Student: The target is a WYL domain-containing protein from an Actinomycetota bacterium, possibly just one domain of it: MRSAVQKLSAVLGEGEVSAVEVALGPADPRILQVLQQAAGASSVLALSYFSYGRDQATDREVDPYSVLSREGHWYLLAYCHLMEAERLFRVDRVQKAELTGDSFDPPDLISQVGATLSGTSRSVELIGPESISWVADAYPYDVFEQNPDGTVRLVLPVTATPWLERLLLRLDPSTVATDGLSGESLNRVRSAAAQRILNRYLPR

The starting binder is a nanobody: DVQLQESGGGLVQAGGSLRLSCAASGSTSGIEVMGWWRQAPGKEREFVARILSLGIPRLADSVKGRFTISIDSAENTLALQMNRLKPEDTAVYYCFAVSDTKYWGQGTQVTVSS

Folding the sequences together gives this model.
Amino acid sequence: MRSAVQKLSAVLGEGEVSAVEVALGPADPRILQVLQQAAGASSVLALSYFSYGRDQATDREVDPYSVLSREGHWYLLAYCHLMEAERLFRVDRVQKAELTGDSFDPPDLISQVGATLSGTSRSVELIGPESISWVADAYPYDVFEQNPDGTVRLVLPVTATPWLERLLLRLDPSTVATDGLSGESLNRVRSAAAQRILNRYLPR
Amino acid sequence: DVQLQESGGGLVQAGGSLRLSCAASGSTSGIEVMGWWRQAPGKEREFVARILSLGIPRLADSVKGRFTISIDSAENTLALQMNRLKPEDTAVYYCFAVSDTKYWGQGTQVTVSS
């Protein structure tokens, strides 16, 4: 009987079936890694990309400029050779991404892109046991450090509060999470999100 | 389809200002990028500025600090504020928009006299 799952979906609405599925659904970590590597190295990519307007995947070569996070989605900003224009590719629509072995000369705009990313991104700092290192494998990050006492420190961009709440609920409870802009503890956010879920799904 | 209509071009003395506008109509919900290119007589087209649907601008080095790009998403109107204009800014300015296809406006003449 799956009535509890059906009740959960009806109460939450759009697409919150389980925390694990939602947390892993936005983007394939392997594709994110390739896109970030290619952008950092100014390497030409071959993409297989699904376009809803064409209802099919098509292939193109792109010059990847940057990977951006906004509103719970990952985007690749790139120059598309097929279109002869910059595009914002949704990373969750990239079916394949492969390095072509070619390089490109990036436009002299790195400072503008870098400043835009740092100025528009909310960030979160996580300090916790090594068991939270999976976060660095799953999501783009600005900082990953291993401390001498065996804890790890991660700083990563976050643009959506519901996504942040789901991330915080998956972390080891000993993890200290702080807002990268304000420095405030996010422990109350995590506790409130957990209580809301318990109240909805496990009423007395 | 998207239709782009530029306005605001004209003649101005060096050091002056102009504000270009580009109104987008039609199927605008899929636009990812809007911006401006320019072409002086006998020269190749030159990138001027673009703004992402996410609100992130990029300007060419030759206009950085003098030009500002913005978009009013409620009216689907792109603007280019051009300050401290120089004679080398003289060109036809073309609005463009990108979705799963690329669209161009008809262009508007900007002439900067010394």
């Amino acid at each position: 009987m799956r009535s509890a799952v059906q009740k959960l979906s009806a109460v939450l609405g759009e697409g919150e079936v389980s925390a694990v599925e939602v947390a892993l659904g936005p983007a394939d970590p392997r594709i994110l890694q390739v896109l970030q590597q290619a952008a950092g190295a100014s390497s030409v990519l071959a993409l297989s990309y699904f376009s809803y307007g064409r209802d099919q995947a098509t292939d193109r070569e792109v010059d990847p400029y940057s990977v951006l996070s906004r509103e719970g989605h990952w985007y690749l900003l790139a120059y598309c050779h097929l279109m002869e224009a910059e595009r914002l590719f949704r990373v969750d629509r990239v079916q394949k991404a492969e390095l072509t072995g070619d390089s490109f000369d990036p436009p002299d705009l790195i400072s503008q892109v870098g400043a835009t990313l740092s100025g528009t991104s909310r960030s979160v700092e996580l300090i916790g046991p090594e068991s939270i290192s999976w976060v660095a494998d799953a999501y783009p990050y600005d900082v990953f450090e291993q401390n001498p006492d065996g804890t790890v420190r991660l700083v990563l961009p976050v643009t959506a509060t519901p996504w942040l709440e789901r991330l915080l609920l998956r972390l080891d409870p000993s993890t200290v999470a702080t807002d990268g802009l304000s420095g405030e503890s996010l422990n109350r956010v995590r506790s409130a999100a957990a209580q809301r879920i318990l109240n909805r799904y496990l009423p007395r | 389809d998207v239709q782009l209509q530029e306005s605001g071009g004209g003649l101005v003395q060096a050091g002056g200002s102009l504000r270009l506008s580009c109104a987008a109509s039609g199927s605008t919900s899929g636009i990812e990028v809007m911006g401006w290119w320019r072409q002086a007589p006998g020269k190749e087209r030159e990138f001027v500025a673009r703004i992402l649907s996410l609100g992130i601008p990029r300007l060419a080095d030759s206009v950085k600090g003098r030009f500002t790009i913005s978009i009013d998403s409620a009216e689907n109107t792109l603007a280019l504020q051009m300050n401290r204009l120089k004679p080398e800014d003289t060109a036809v300015y073309y609005c463009f928009a990108v979705s799963d296809t690329k669209y161009w406006g008809q262009g508007t003449q900007v002439t900067v006299s010394s």

Numbering each chain sequentially, where do they meet?

Tutor: The site centres on target strand residues E84 to L88, with R70, Y75 and L77 nearby and loop residues including S51, Y52, R54 and M83. Every structure and effect here is computed by a model, not measured. Each trial mutates the best binder so far, the template.

Student: The first trial pairs V98L and K102W in CDR3. V98 rests against target A85 and R87, while K102 hydrogen-bonds to the backbone of target M83 and E84. What happens?

Tutor: Computed binding goes down sharply, and the model cannot place the binder reliably. Added bulk or lost hydrogen bonds could be responsible, but the mutations cannot be judged separately.

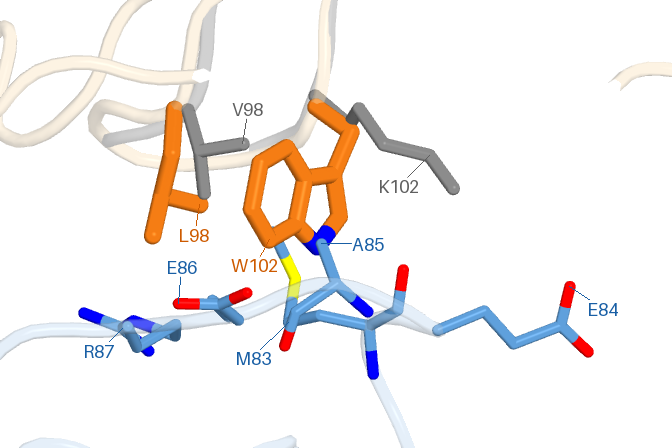
V98L and K102W overlaid on the earlier pose near target M83 to R87, with old side chains gray, new ones orange and target residues blue. Each close-up shows one of several predicted models, with close polar atoms joined by dashes; only those that persist from model to model count as bonds in the text.

Student: What about L52N with G55L in CDR2? L52 touches target L77 and L88; G55 has no consistent partner.

Tutor: The pair is predicted to be very damaging, leaving no trustworthy pose. Polar asparagine probably suits those leucines poorly, though replacing glycine could also strain the loop.

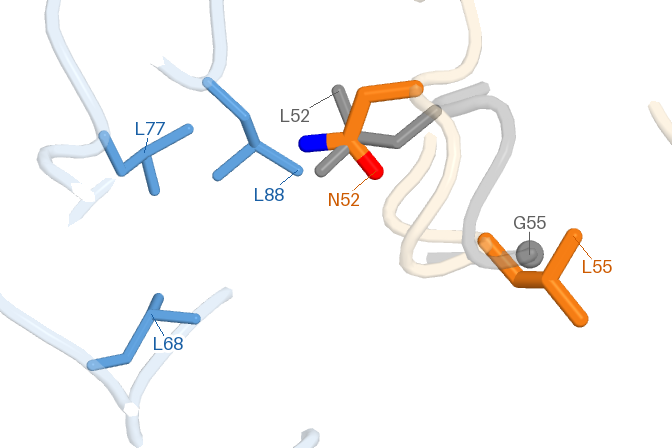
L52N and G55L with target L68, L77 and L88.

Student: In CDR1, V33 only grazes target E86 and R87. How does V33T fare?

Tutor: Predicted affinity is lower. Threonine hydrogen-bonds to the backbone of target E86, but binder E32 loses its hold on target L88, and binder L52 leaves target L77. The new bond seems not to repay those losses.

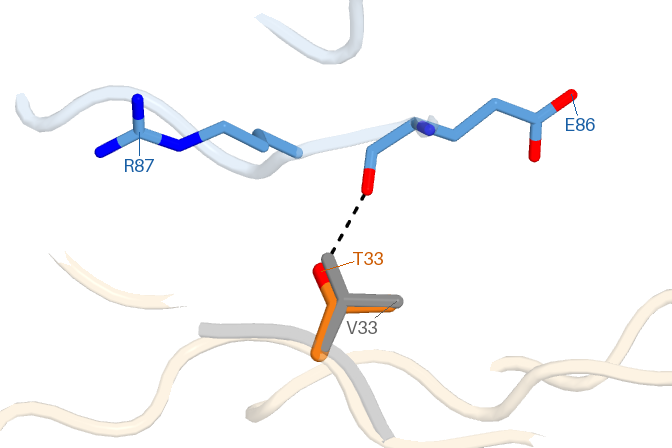
V33T near target E86 and R87, with the old binder overlaid on the new pose.

Student: CDR2's L59 makes a backbone hydrogen bond to target Q112. What does L59E do?

Tutor: It is predicted to be tolerated, with no clear change, so the template stays. Glutamate makes no lasting target contact, suggesting that the bond is dispensable.

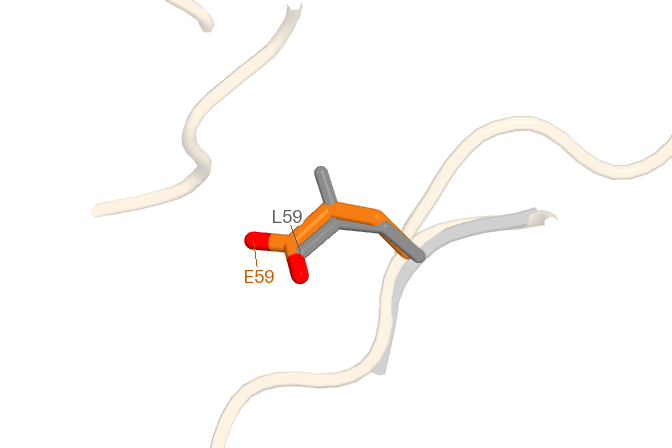
L59E, with the old binder overlaid on the new pose and no target residue near enough to draw.

Student: CDR1's E32 forms a salt bridge with target R87, touches target L88 and hydrogen-bonds to its backbone. What about E32D?

Tutor: The predicted effect is positive, and this becomes the template. Aspartate keeps those interactions and also packs against R87. Binder V33 now meets R87 too, and binder V98 reaches target M83. The shorter acid may let the surfaces sit closer.

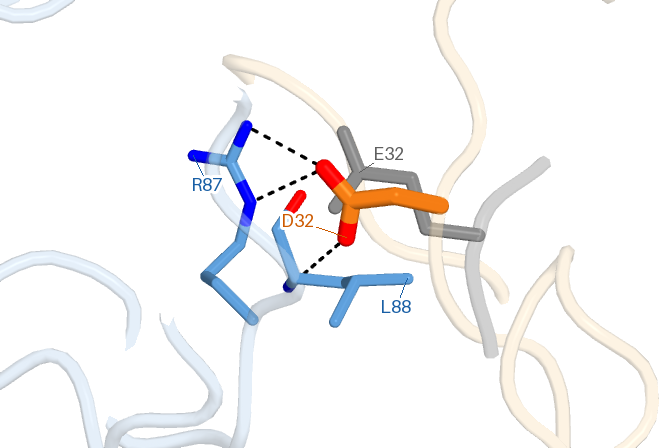
E32D with target R87 and L88.

Student: And T101S, where the CDR3 threonine just brushes target R54 and M83?

Tutor: Computed binding is essentially unchanged, and the template keeps threonine. Serine brushes the same residues, so the methyl group apparently contributes little.

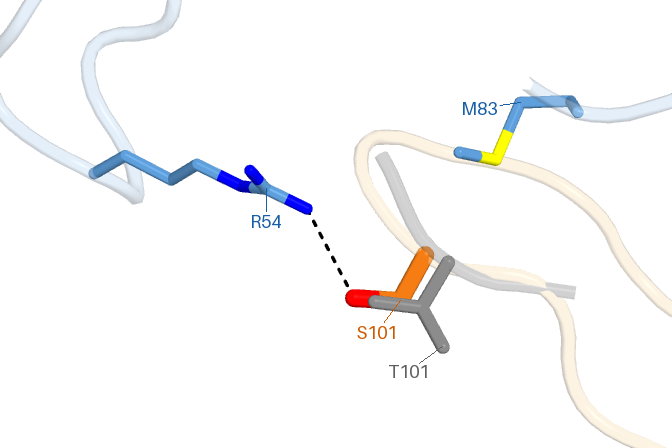
T101S with target R54 and M83.

Student: How about L52M, replacing the leucine that lies against target L77 and L88?

Tutor: Computed binding goes down. Methionine keeps both partners and adds target E86 and R87, while binder V33 loses R87. A longer, flexible chain may disturb its neighbours despite touching more of the target.

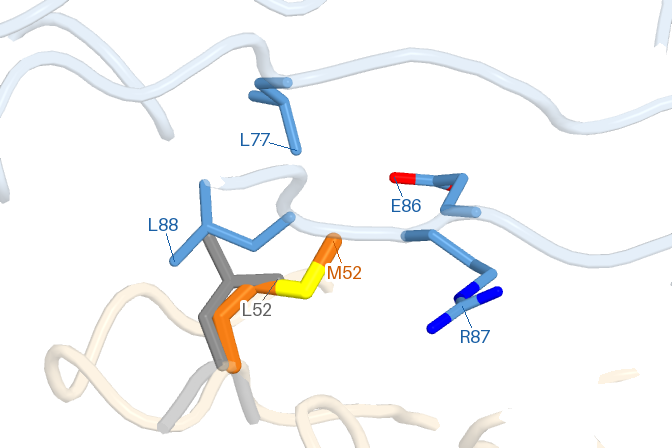
L52M with target L77, E86, R87 and L88.

Student: Next is D100Q in CDR3. The aspartate forms salt bridges with target R54 and R87 and hydrogen-bonds to target S51. It also packs against R54 and makes a backbone hydrogen bond with it.

Tutor: Predicted affinity is much lower. Glutamine retains the packing and backbone bond with R54 but loses both salt bridges and the S51 bond. Negative charge probably matters between these arginines, although the extra length may hurt too.

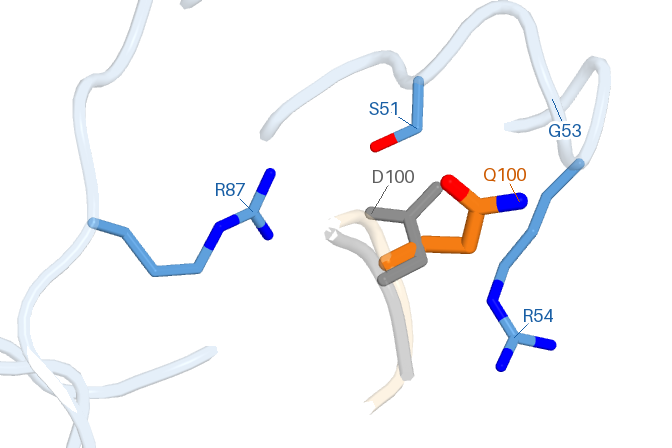
D100Q with target S51, R54 and R87.

Student: What if D100N replaces that same aspartate, together with I56V, whose CDR2 isoleucine touches target V113?

Tutor: The predicted effect is strongly negative. Valine touches target T116 instead, and asparagine only skims the aspartate's partners. That fits a need for charge, though I56V may share the blame.

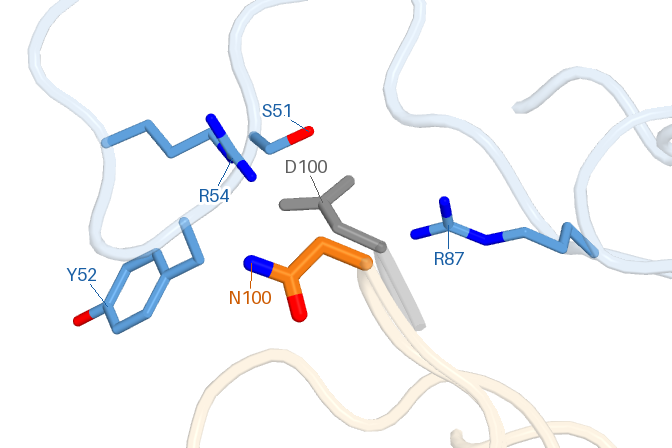
D100N with target S51, Y52, R54 and R87.

Student: Consider R50F with L54Y in CDR2. R50 packs and forms a salt bridge with target E86. Binder L54 lies against target R70, Y75 and L88, its backbone hydrogen-bonding to R70.

Tutor: Computed binding goes down steeply, and no dependable pose emerges. Phenylalanine cannot make the salt bridge, and tyrosine may be too large; either could explain it.

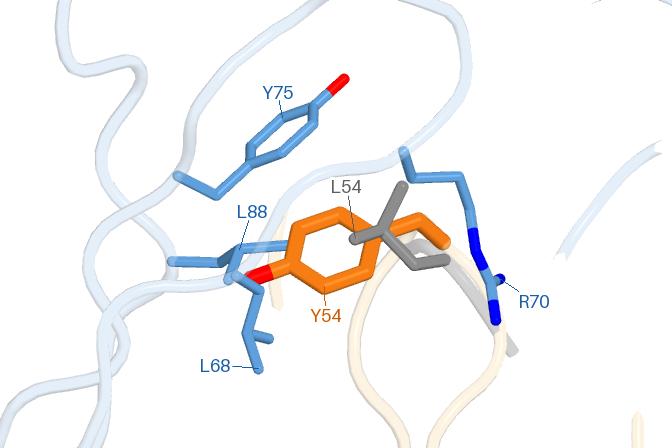
L54Y overlaid on the earlier pose, with target L68, R70, Y75 and L88.

Student: And L54I at that same spot, with S29A in CDR1, where serine has no regular target contact?

Tutor: Together they are predicted to be advantageous, and both enter the template. Isoleucine preserves leucine's contacts, and alanine settles against target Y52, although binder D100 loses its backbone bond to target R54. The new nonpolar contact or isoleucine's shape could help, but neither mutation is tested alone.

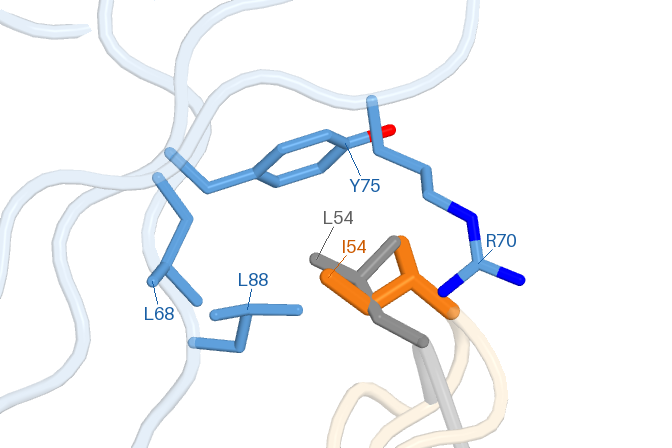
L54I with target L68, R70, Y75 and L88.

Student: What does R50H do alone, given arginine's salt bridge with target E86?

Tutor: Predicted affinity is lower. Histidine touches E86 without forming the bridge, probably because it is shorter and mostly uncharged.

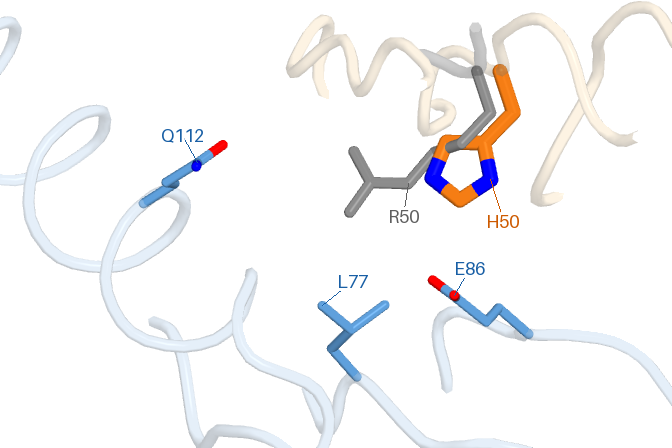
R50H with target L77, E86 and Q112.

Student: Suppose R50S replaces that bridging arginine, while L52I changes the leucine against target L77 and L88?

Tutor: The predicted effect is negative. Serine hardly reaches target E86, and isoleucine keeps L77 but trades L88 for E86. The binder shifts, separating its A29 from target Y52 and breaking its I54 backbone bond to target R70. Either mutation might drive the movement.

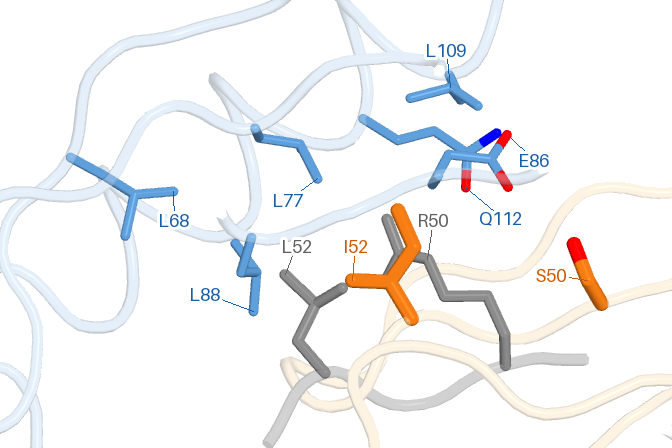
R50S and L52I with target L77, E86 and L88 among the surrounding residues.

Student: What about R50N with D100N? In this template, R50 pairs with target E86, while D100 touches target S51 and forms a salt bridge with target R54.

Tutor: The combination is predicted to be damaging. Binder N50 hydrogen-bonds to E86 and N100 to S51, but these neutral bonds apparently cannot replace two salt bridges. The contacts do not settle why the drop is milder than with I56V and D100N.

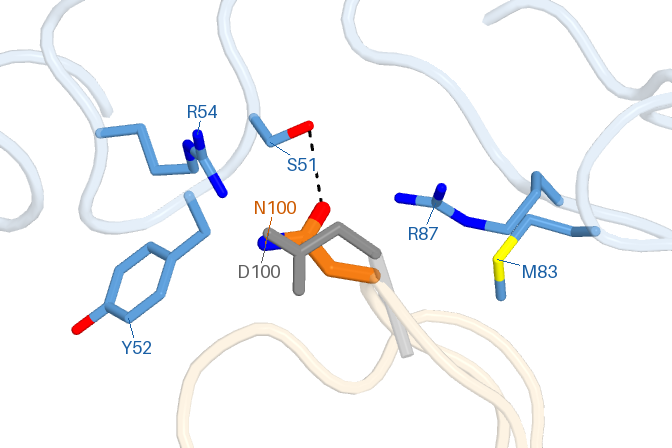
D100N with target S51, Y52, R54, M83 and R87.

Student: Then D32N with G55K? D32 packs against target R87 and L88, with a salt bridge to the first and a hydrogen bond to the second's backbone. G55 still has no steady partner.

Tutor: Predicted affinity is far lower. Asparagine holds L88 but loses R87, even as binder D100 gains a bridge to that arginine. Lysine finds no stable contact. Lost charge at 32 is a plausible cause, but losing glycine may matter too.

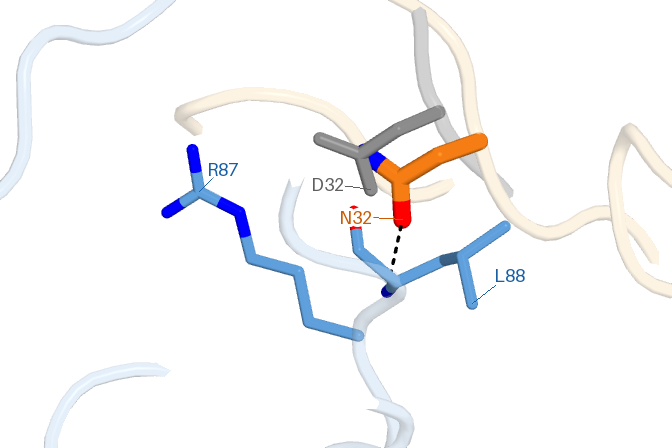
D32N with target R87 and L88.

Student: How does L52M fare with D100I? The leucine contacts target L77 and L88, and the aspartate target S51 and R54.

Tutor: Computed binding goes down a long way. Methionine again spreads onto target E86 and R87, and isoleucine touches S51 and R54 without a salt bridge. Binder D32 also loses its bond to the L88 backbone. L52M alone cost less on an earlier template, so removing the acid probably adds harm.

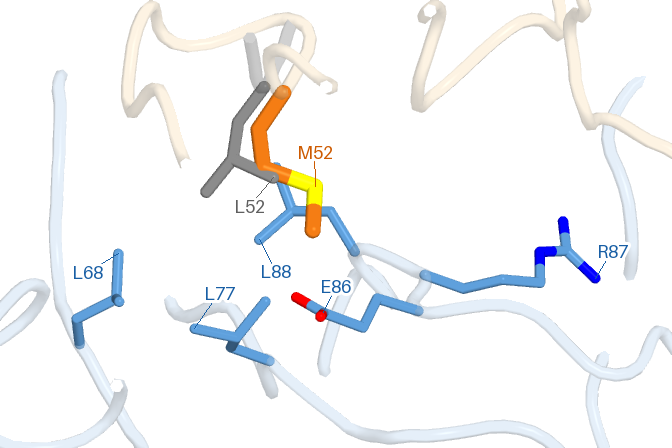
L52M with target L77, E86, R87 and L88.

Student: And D32W, replacing the aspartate that grips target R87 and L88?

Tutor: It is predicted to be severely damaging, with no credible placement of the binder. Tryptophan lacks the charge and is probably too bulky here.

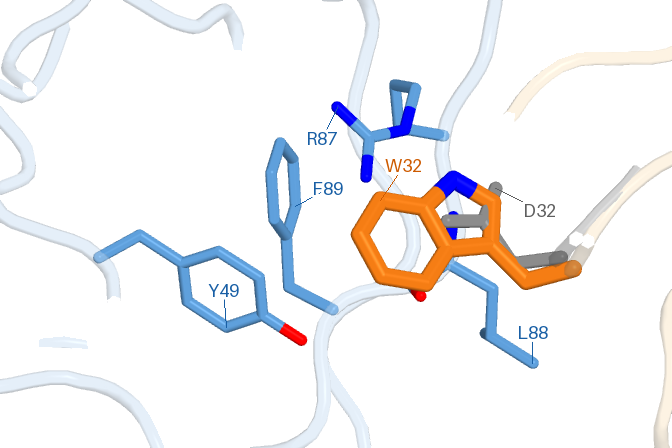
D32W overlaid on the earlier pose, with target Y49, R87, L88 and F89.

Student: Which design comes out best overall?

Tutor: The template carrying S29A, E32D and L54I. Its predicted affinity is far higher than the starting binder's, and its interface is modelled with confidence. Its sequence is: DVQLQESGGGLVQAGGSLRLSCAASGSTAGIDVMGWWRQAPGKEREFVARILSIGIPRLADSVKGRFTISIDSAENTLALQMNRLKPEDTAVYYCFAVSDTKYWGQGTQVTVSS

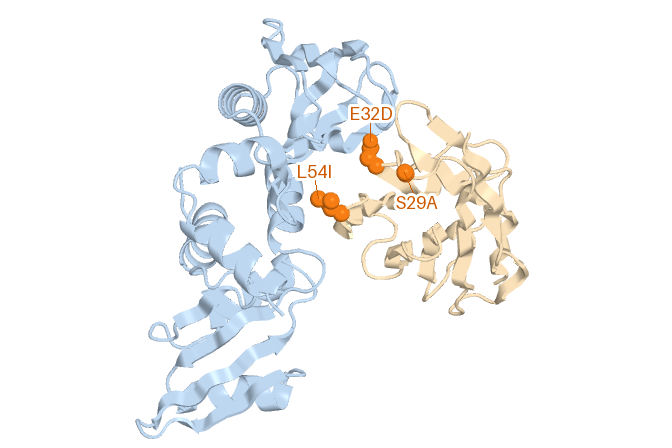
The final complex, with the target pale blue, the binder pale orange and the side chains that differ from the start as orange spheres.

Student: So what does this target want from a binder?

Tutor: The predictions favor matched charges: aspartate at binder 32 for target R87, aspartate at 100 for target R54, and arginine at 50 for target E86, which binder R58 also engages. They favor leucine at 52 against target L77 and L88, and valine at 33 against R87. Isoleucine at 54, against target R70, Y75 and L88, and alanine at 29, against target Y52, are supported only as a pair. Binder V98, S99 and K102 line the target's M83 to R87 stretch, though their individual worth is untested.

The predictions disfavor neutral residues at 32, 50 and 100, methionine at 52 and threonine at 33. Every trial introducing a large aromatic residue or replacing G55 also fares poorly, though mostly with a second mutation present. Positions 59 and 101 appear to have room for change.